Researcher: The target is 30S ribosomal protein S6 from Anthocerotibacteraceae, a component of the small ribosomal subunit. The site spans a face of its beta sheet, neighbouring loops and the edge of a helix.

The target sequence is: MNLQVLMRRYEAMYILRPTLTEEELEQSVNLFEQTLRSQGVEDLATERRGKRRLAYEIQKNKEGIYIQMTYSATGPINAELERMLRLNESVLRHSIFREGDE

The starting design, a 66-residue minibinder, is: GEMTANEAMEQKGRTQLRRVLAKYRAGKVSKERVLRVYRYNMRIIFEHNPKHKAEAEAKIAEIEAQ

Computed backbone of the complex, before any changes:
């Protein structure tokens, strides 16, 4: 059997609690970035889009801090990021999109 | 624009569904792949949008029947 490790392009979008301090925000984003980098992701770029209103409340928050990350990763690396976003208490909502599914 | 964060996610999800469905109908992606994408969007992105959730549920049922 031929096992191939495929790098695919992903876009992760997540919303953080608006009550995070600047330090807490940096720590959270740095944690996600370091996790990806430690596992060999390529071309990681993070765009902090700022605090934005929400069209509907999430856990009684009417706004959230919107972060967008793009990167190239294998499936297992991407799955670990999704797990971290799902379990992190500061993350109100997340989704990861594989490029090419558009 | 000044789109809210969750509107941006929902719009991206709806675009993803449109594209993956077109690829499925063209035979370029598997039934399993298109269903996985629909189920992810329904659970994660559309949970609080009953119109989009209902549309995704209907499409999933249609695809499962094919």
């Amino acid at each position: 059997m031929n096992l191939q490790v495929l790098m695919r392009r992903y876009e992760a979008m997540y919303i953080l609690r608006p009550t995070l301090t600047e330090e807490e925000l940096e720590q959270s984003v740095n944690l996600f970035e370091q996790t990806l980098r430690s596992q060999g992701v390529e071309d990681l770029a993070t765009e902090r889009r700022g605090k934005r209103r929400l069209a509907y409340e999430i856990q009684k928050n009417k706004e959230g801090i919107y972060i967008q990350m793009t990167y190239s990763a294998t499936g297992p690396i991407n799955a670990e990021l999704e797990r971290m976003l799902r379990l992190n208490e500061s993350v109100l909502r997340h989704s990861i999109f594989r490029e090419g599914d558009e | 624009g000044e789109m809210t964060a969750n509107e941006a996610m929902e719009q991206k999800g709806r675009t993803q569904l449109r594209r993956v469905l077109a690829k499925y109908r063209a035979g370029k992606v598997s039934k399993e792949r298109v269903l996985r994408v629909y189920r992810y969007n329904m659970r994660i992105i559309f949970e609080h949008n009953p119109k989009h959730k209902a549309e995704a549920e209907a499409k999933i049922a249609e695809i499962e029947a094919q």

How do they meet?

Modeller: All structures and outcomes here are computed predictions, not experimental measurements. The binder's opening loop and helix 1 lie against target residues R53 to Y56 and the sheet residues M13, I15, Y66 and F97. Helix 2 reaches target E82, S95 and F97.

Researcher: What does T4F do in the binder's opening loop?

Modeller: It ranks about level with the start, which remains the running best. Phenylalanine rests against target R53, L54 and A55 just as threonine does, so the larger ring finds no new partner. Binder M3 loses its backbone hydrogen bond to target R52.

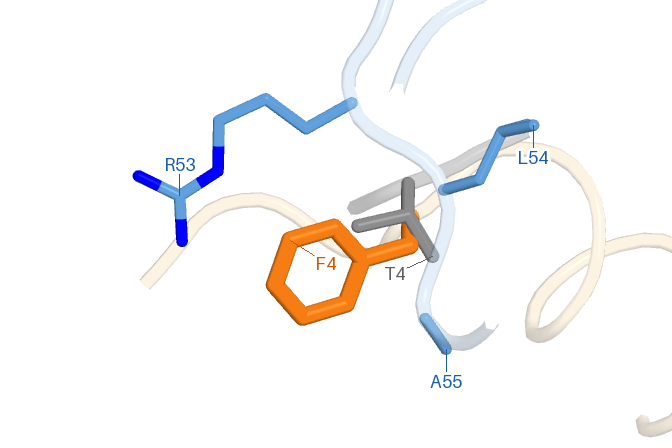
T4F beside target R53, L54 and A55, with the old side chain gray, the new one orange and target residues blue. Throughout, dashed lines are the polar contacts of just the one model drawn; the text goes by what most predictions agree on, which may be fewer bonds.

Researcher: And A5R/I45V, in helices 1 and 2?

Modeller: That design ranks worse. Binder A5 originally nestles against target I15 and Y66, and I45 against S95 and F97. The variant cannot be placed reliably, so its contacts are unknown. A long, charged arginine may fit poorly in alanine's place, but that is an inference.

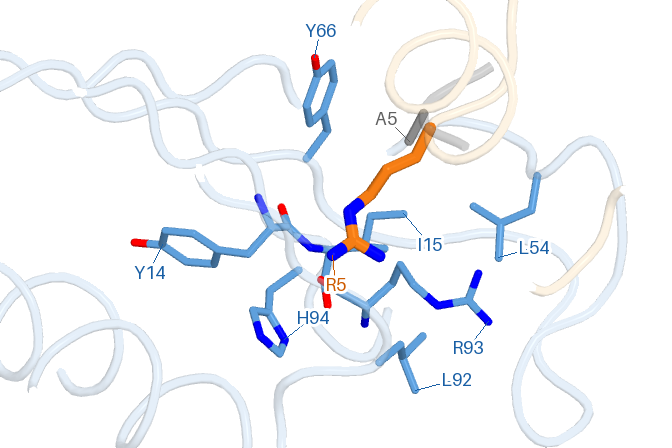
A5R overlaid on the earlier pose, near target I15, L54, Y66 and R93.

Researcher: What about E10Q/I45V?

Modeller: The pair is predicted to be tolerated, without displacing the running best. Binder E10 hydrogen-bonds to target Y56, which glutamine only grazes. V45 keeps target F97, leaves S95 and makes a backbone hydrogen bond to R93. Valine's acceptability here points to A5R as the likelier problem in the previous design.

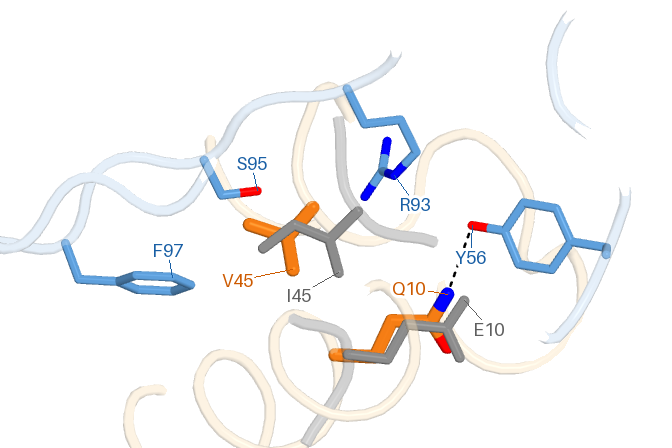
E10Q/I45V with target Y56, R93, S95 and F97.

Researcher: How does K12D/Q16H fare in helix 1?

Modeller: It scores below the running best. Binder K12 forms a salt bridge with target E11 and lies across M13 and F97, while Q16 also touches F97. No dependable arrangement emerges for the variant. Aspartate may be repelled by E11, though histidine could contribute too.

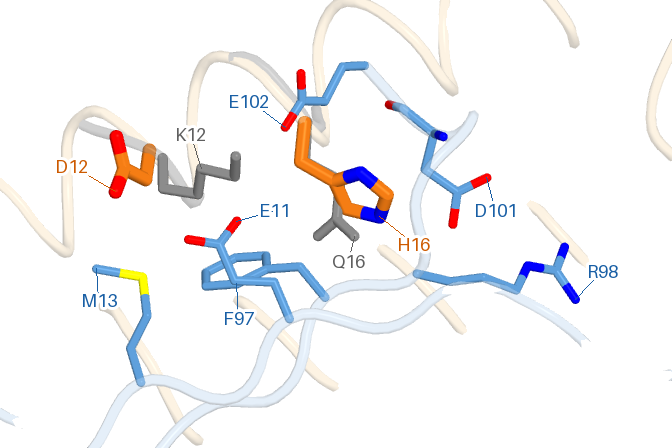
K12D/Q16H overlaid on the earlier pose, near target E11, M13, F97 and R98.

Researcher: What happens with I45T alone?

Modeller: It ranks far better and becomes the running best. Threonine gives up isoleucine's contact with target F97 but hydrogen-bonds to S95 and, through its backbone, to R93. Similarly shaped valine also makes that backbone bond, so the likely advantage is threonine's hydroxyl pairing with the polar serine.

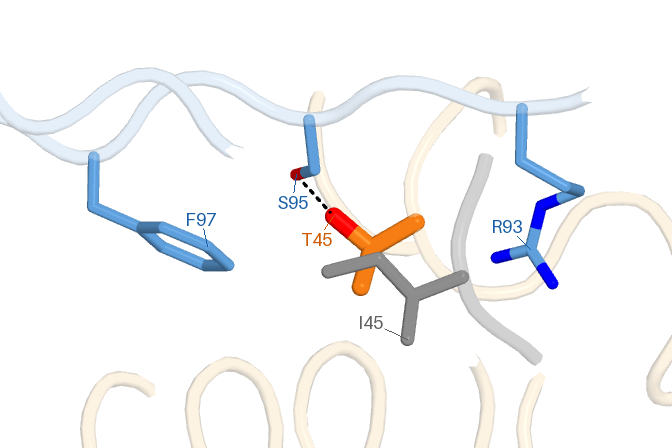
I45T with target R93, S95 and F97.

Researcher: And its neighbour, F46W?

Modeller: The predicted effect is strongly negative. Binder F46 only brushes target R93, and tryptophan finds no lasting partner. Elsewhere, binder Y40 loses its hydrogen bond to target E82, and I44 its contact with H94. The bulkier ring may disturb how helix 2 sits.

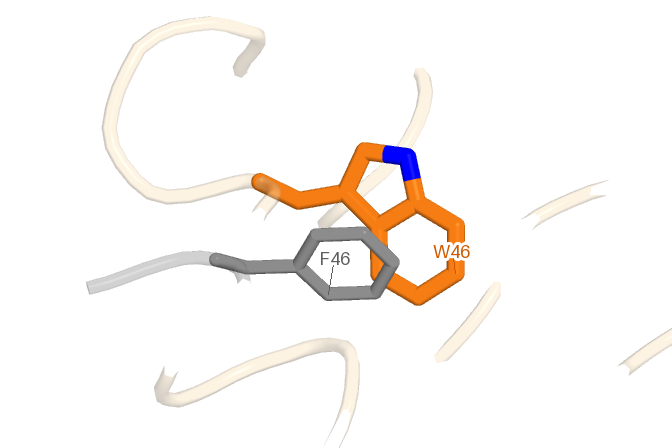
F46W, with no target residue near enough to draw.

Researcher: What comes of M9I/R36E, in helices 1 and 2?

Modeller: This is a better predicted binder, and both mutations carry forward. Isoleucine retains methionine's contacts with target M13, I15 and R93 while dropping H94 and S95. Binder R36 sits near the likewise positive target R98; glutamate removes that pairing, though it makes no stable contact here. Relief of repulsion is plausible, but neither mutation is tested alone.

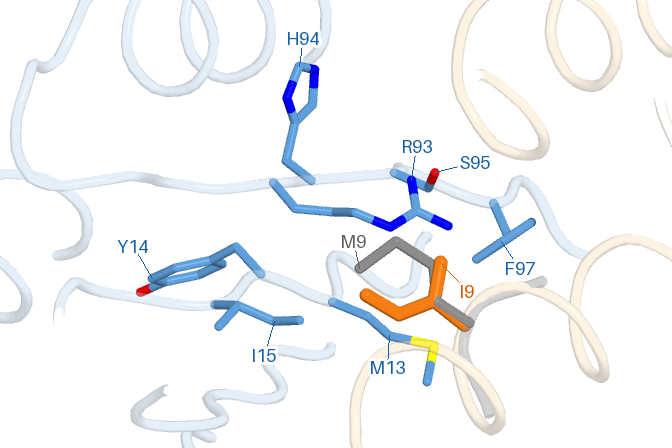
M9I among target M13, I15, R93, H94 and S95.

Researcher: Back in the opening loop, what about T4A?

Modeller: It scores above the running best and is kept. Alanine touches target R53, L54 and A55, as threonine does, while binder E7 loses its packing against A55. These contacts don't explain the gain.

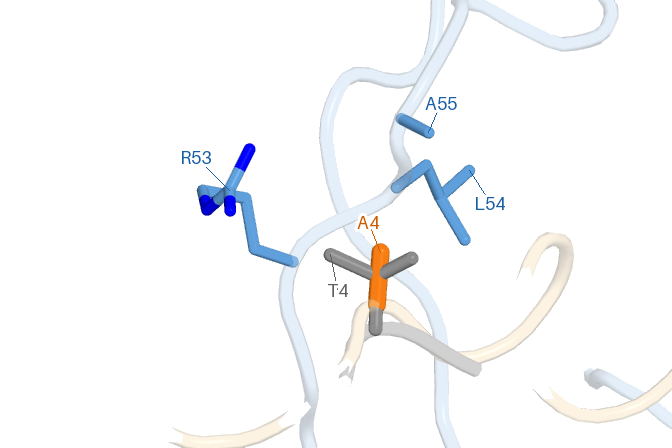
T4A beside target R53, L54 and A55.

Researcher: How does A5G/A8K do, early in helix 1?

Modeller: It is predicted to be damaging. Glycine keeps the backbone hydrogen bond to target R53 but lacks the methyl group that meets I15 and Y66. Binder K8 still touches target Y66, yet brings positive charge near R49. Lost packing and added repulsion could both matter.

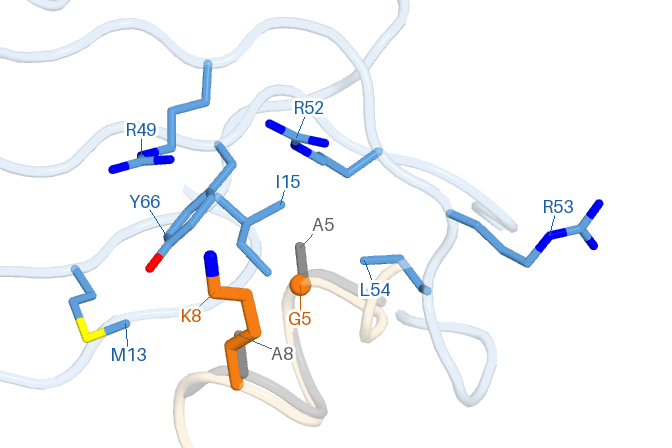
A5G/A8K with target I15, R49, R53 and Y66.

Researcher: And R19K/T45I, in helices 1 and 2?

Modeller: The design ranks worse. Lysine stays against target E102 without arginine's salt bridge. Isoleucine contacts target S95 and F97 and keeps the backbone bond to R93, but loses the hydrogen bond to S95. That fits a useful hydroxyl at binder position 45, although R19K may share the cost.

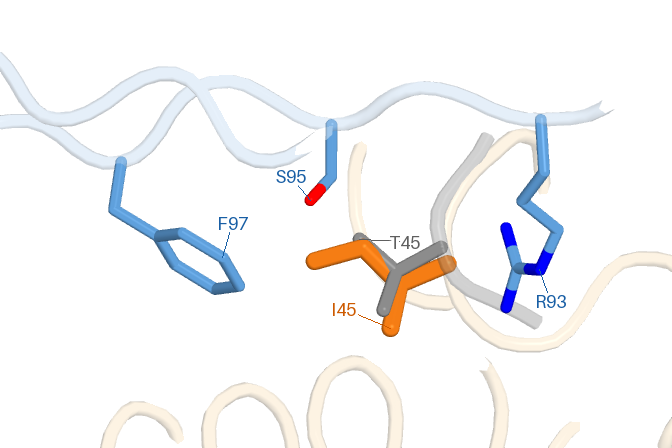
T45I with target R93, S95 and F97.

Researcher: What does E7G/I44T do in those same helices?

Modeller: It gives a poorer predicted binder. Binder E7 only skims target A55, and glycine has no persistent contact. T44 preserves isoleucine's backbone bond to target R93 and its contact with H94. Binder E2 loses a salt bridge to target R52, and glycine may loosen helix 1, but the cause is uncertain.

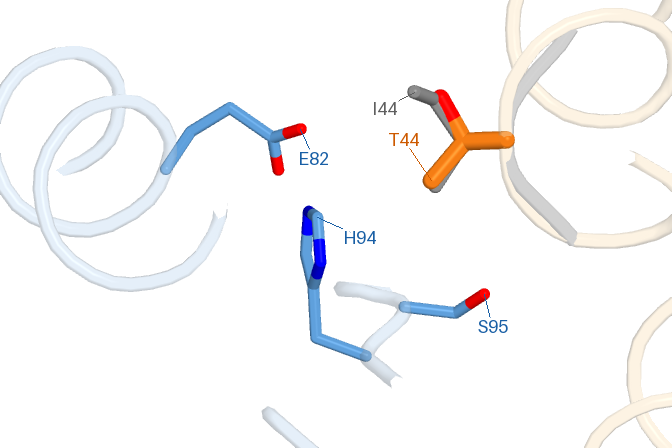
I44T near target E82, H94 and S95.

Researcher: What about A61K in helix 3?

Modeller: The predicted effect is neutral, so the running best stands. Neither alanine nor lysine engages the target consistently from this position.

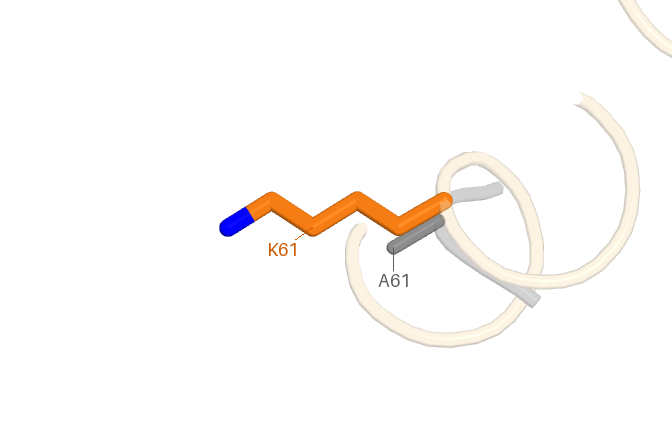
A61K, with no target residue within drawing range.

Researcher: How does N6E/K12L turn out in helix 1?

Modeller: It scores far below the running best. Glutamate retains asparagine's contacts with target L54, A55 and Y56, including hydrogen bonds to the loop's backbone. Leucine still covers target M13 and F97 but cannot form lysine's salt bridge to E11. Either that loss or a charge pressed against the loop could be responsible.

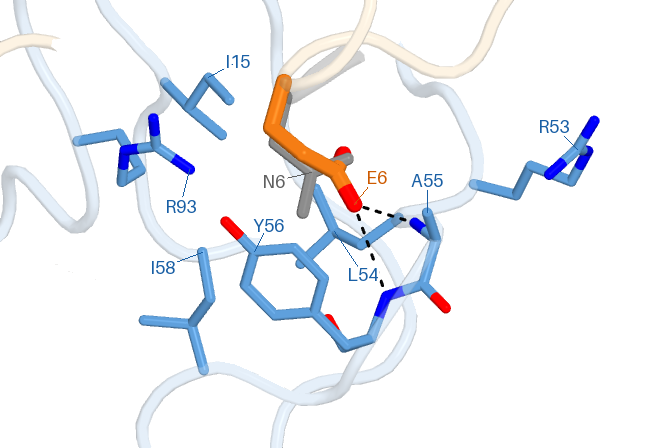
N6E beside target L54, A55, Y56 and R93.

Researcher: And R19F/R33L, in helices 1 and 2?

Modeller: The predicted effect is negative. Binder R19 and R33 form salt bridges with target E102 and D101, respectively, whereas phenylalanine merely grazes G100 and leucine R98. The target's acidic tail seems to suit positive partners better than hydrophobic ones.

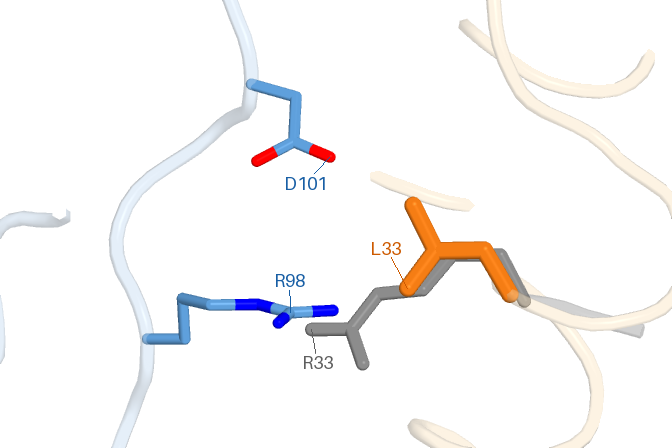
R33L with target R98 and D101.

Researcher: What does the charge reversal R18E do in helix 1?

Modeller: It ranks about the same and is not carried forward. Neither side chain holds a contact with the target, which may be why charge matters little here.

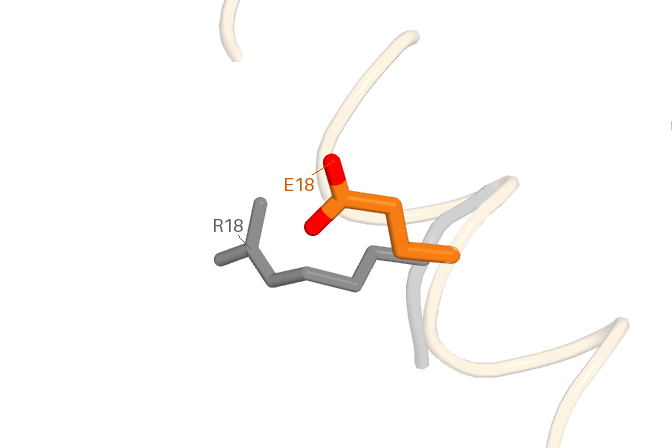
R18E, with no target residue close enough to show.

Researcher: What about nearby T15E/L17G?

Modeller: The pair is predicted to be advantageous and joins the running best. Neither position has a stable target contact before or after. Elsewhere, binder Q16 and R33 gain hydrogen bonds to the backbone of target R98, and V29 meets D101, although binder E2 loses its bridge to target R52. An indirect adjustment of the helices is possible, with neither mutation separately credited.

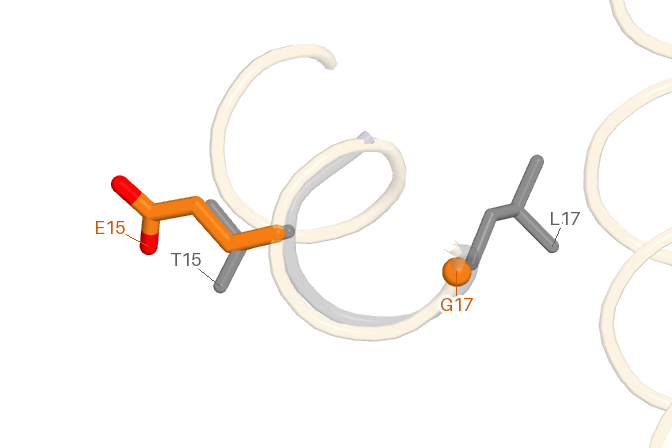
T15E/L17G, with no target residue near enough to appear.

Researcher: How does E7L/R33L compare?

Modeller: It ranks worse than the running best. Binder L7 sits more fully against target A55 than glutamate does. However, R33 hydrogen-bonds to the backbone of target R98 and G100, while leucine only leans on D101. Both designs containing R33L fall back, suggesting that arginine's polar reach matters, though neither isolates it.

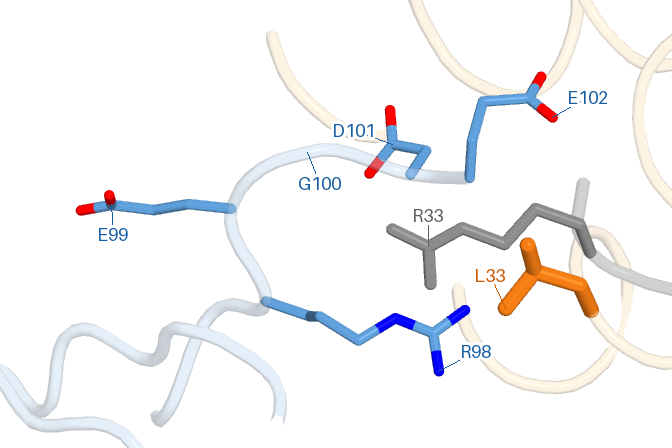
R33L beside target R98, G100, D101 and E102.

Researcher: And I9L/K12P in helix 1?

Modeller: That is a poorer predicted binder. Leucine keeps target M13, I15 and R93, exchanging F97 for H94 and S95. Proline still touches target M13 and F97, but the salt bridge to E11 disappears. Proline also tends to disrupt helices, making it the likelier cause without ruling out leucine.

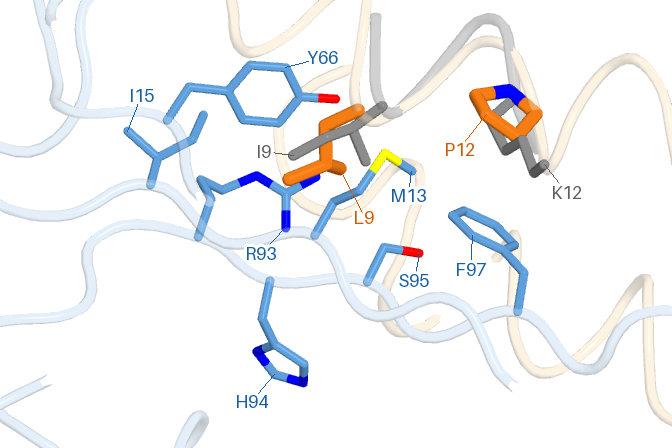
I9L/K12P among target M13, I15, R93, H94, S95 and F97.

Researcher: Which design is best overall?

Modeller: The one carrying T4A/M9I/T15E/L17G/R36E/I45T. It ranks far better than the start, and its interface is predicted with confidence.

Its sequence is: GEMAANEAIEQKGREQGRRVLAKYRAGKVSKERVLEVYRYNMRITFEHNPKHKAEAEAKIAEIEAQ

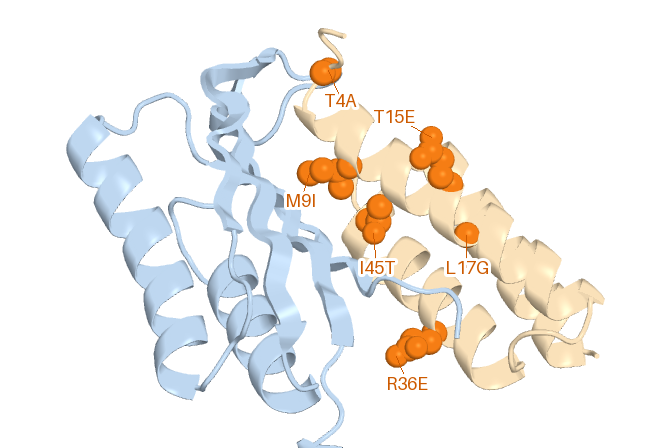
The whole final complex, with the target pale blue, the binder pale orange and side chains that differ from the start as orange spheres.

Researcher: What does this target want from a binder?

Modeller: The predictions favor a nonpolar centre bordered by matched polar groups. Binder A5, A8 and I9 cover the target patch of M13, I15, Y66 and F97, with alanine apparently the fitting size at position 5. Along the target's R53 to Y56 stretch, binder A4 supplies a small side chain, and N6 and E10 supply hydrogen bonds. Binder K12 offers both a long hydrocarbon stem for the sheet and a positive tip for target E11.

On helix 2, the clearest preference is threonine at 45, whose hydroxyl can meet target S95. Binder Y40 hydrogen-bonds to target E82 and the I96 backbone, while I44 rests on H94. At the target's tail, the predictions favor charged partners: binder K23 pairs with D101, E36 with R98, and R33 reaches the tail's backbone.

They disfavor tryptophan at binder position 46. On the less certain evidence of paired mutations, they also disfavor arginine or glycine at 5, replacing K12, leucine at 33, and positive charge at 8 or 36, where target arginines lie close.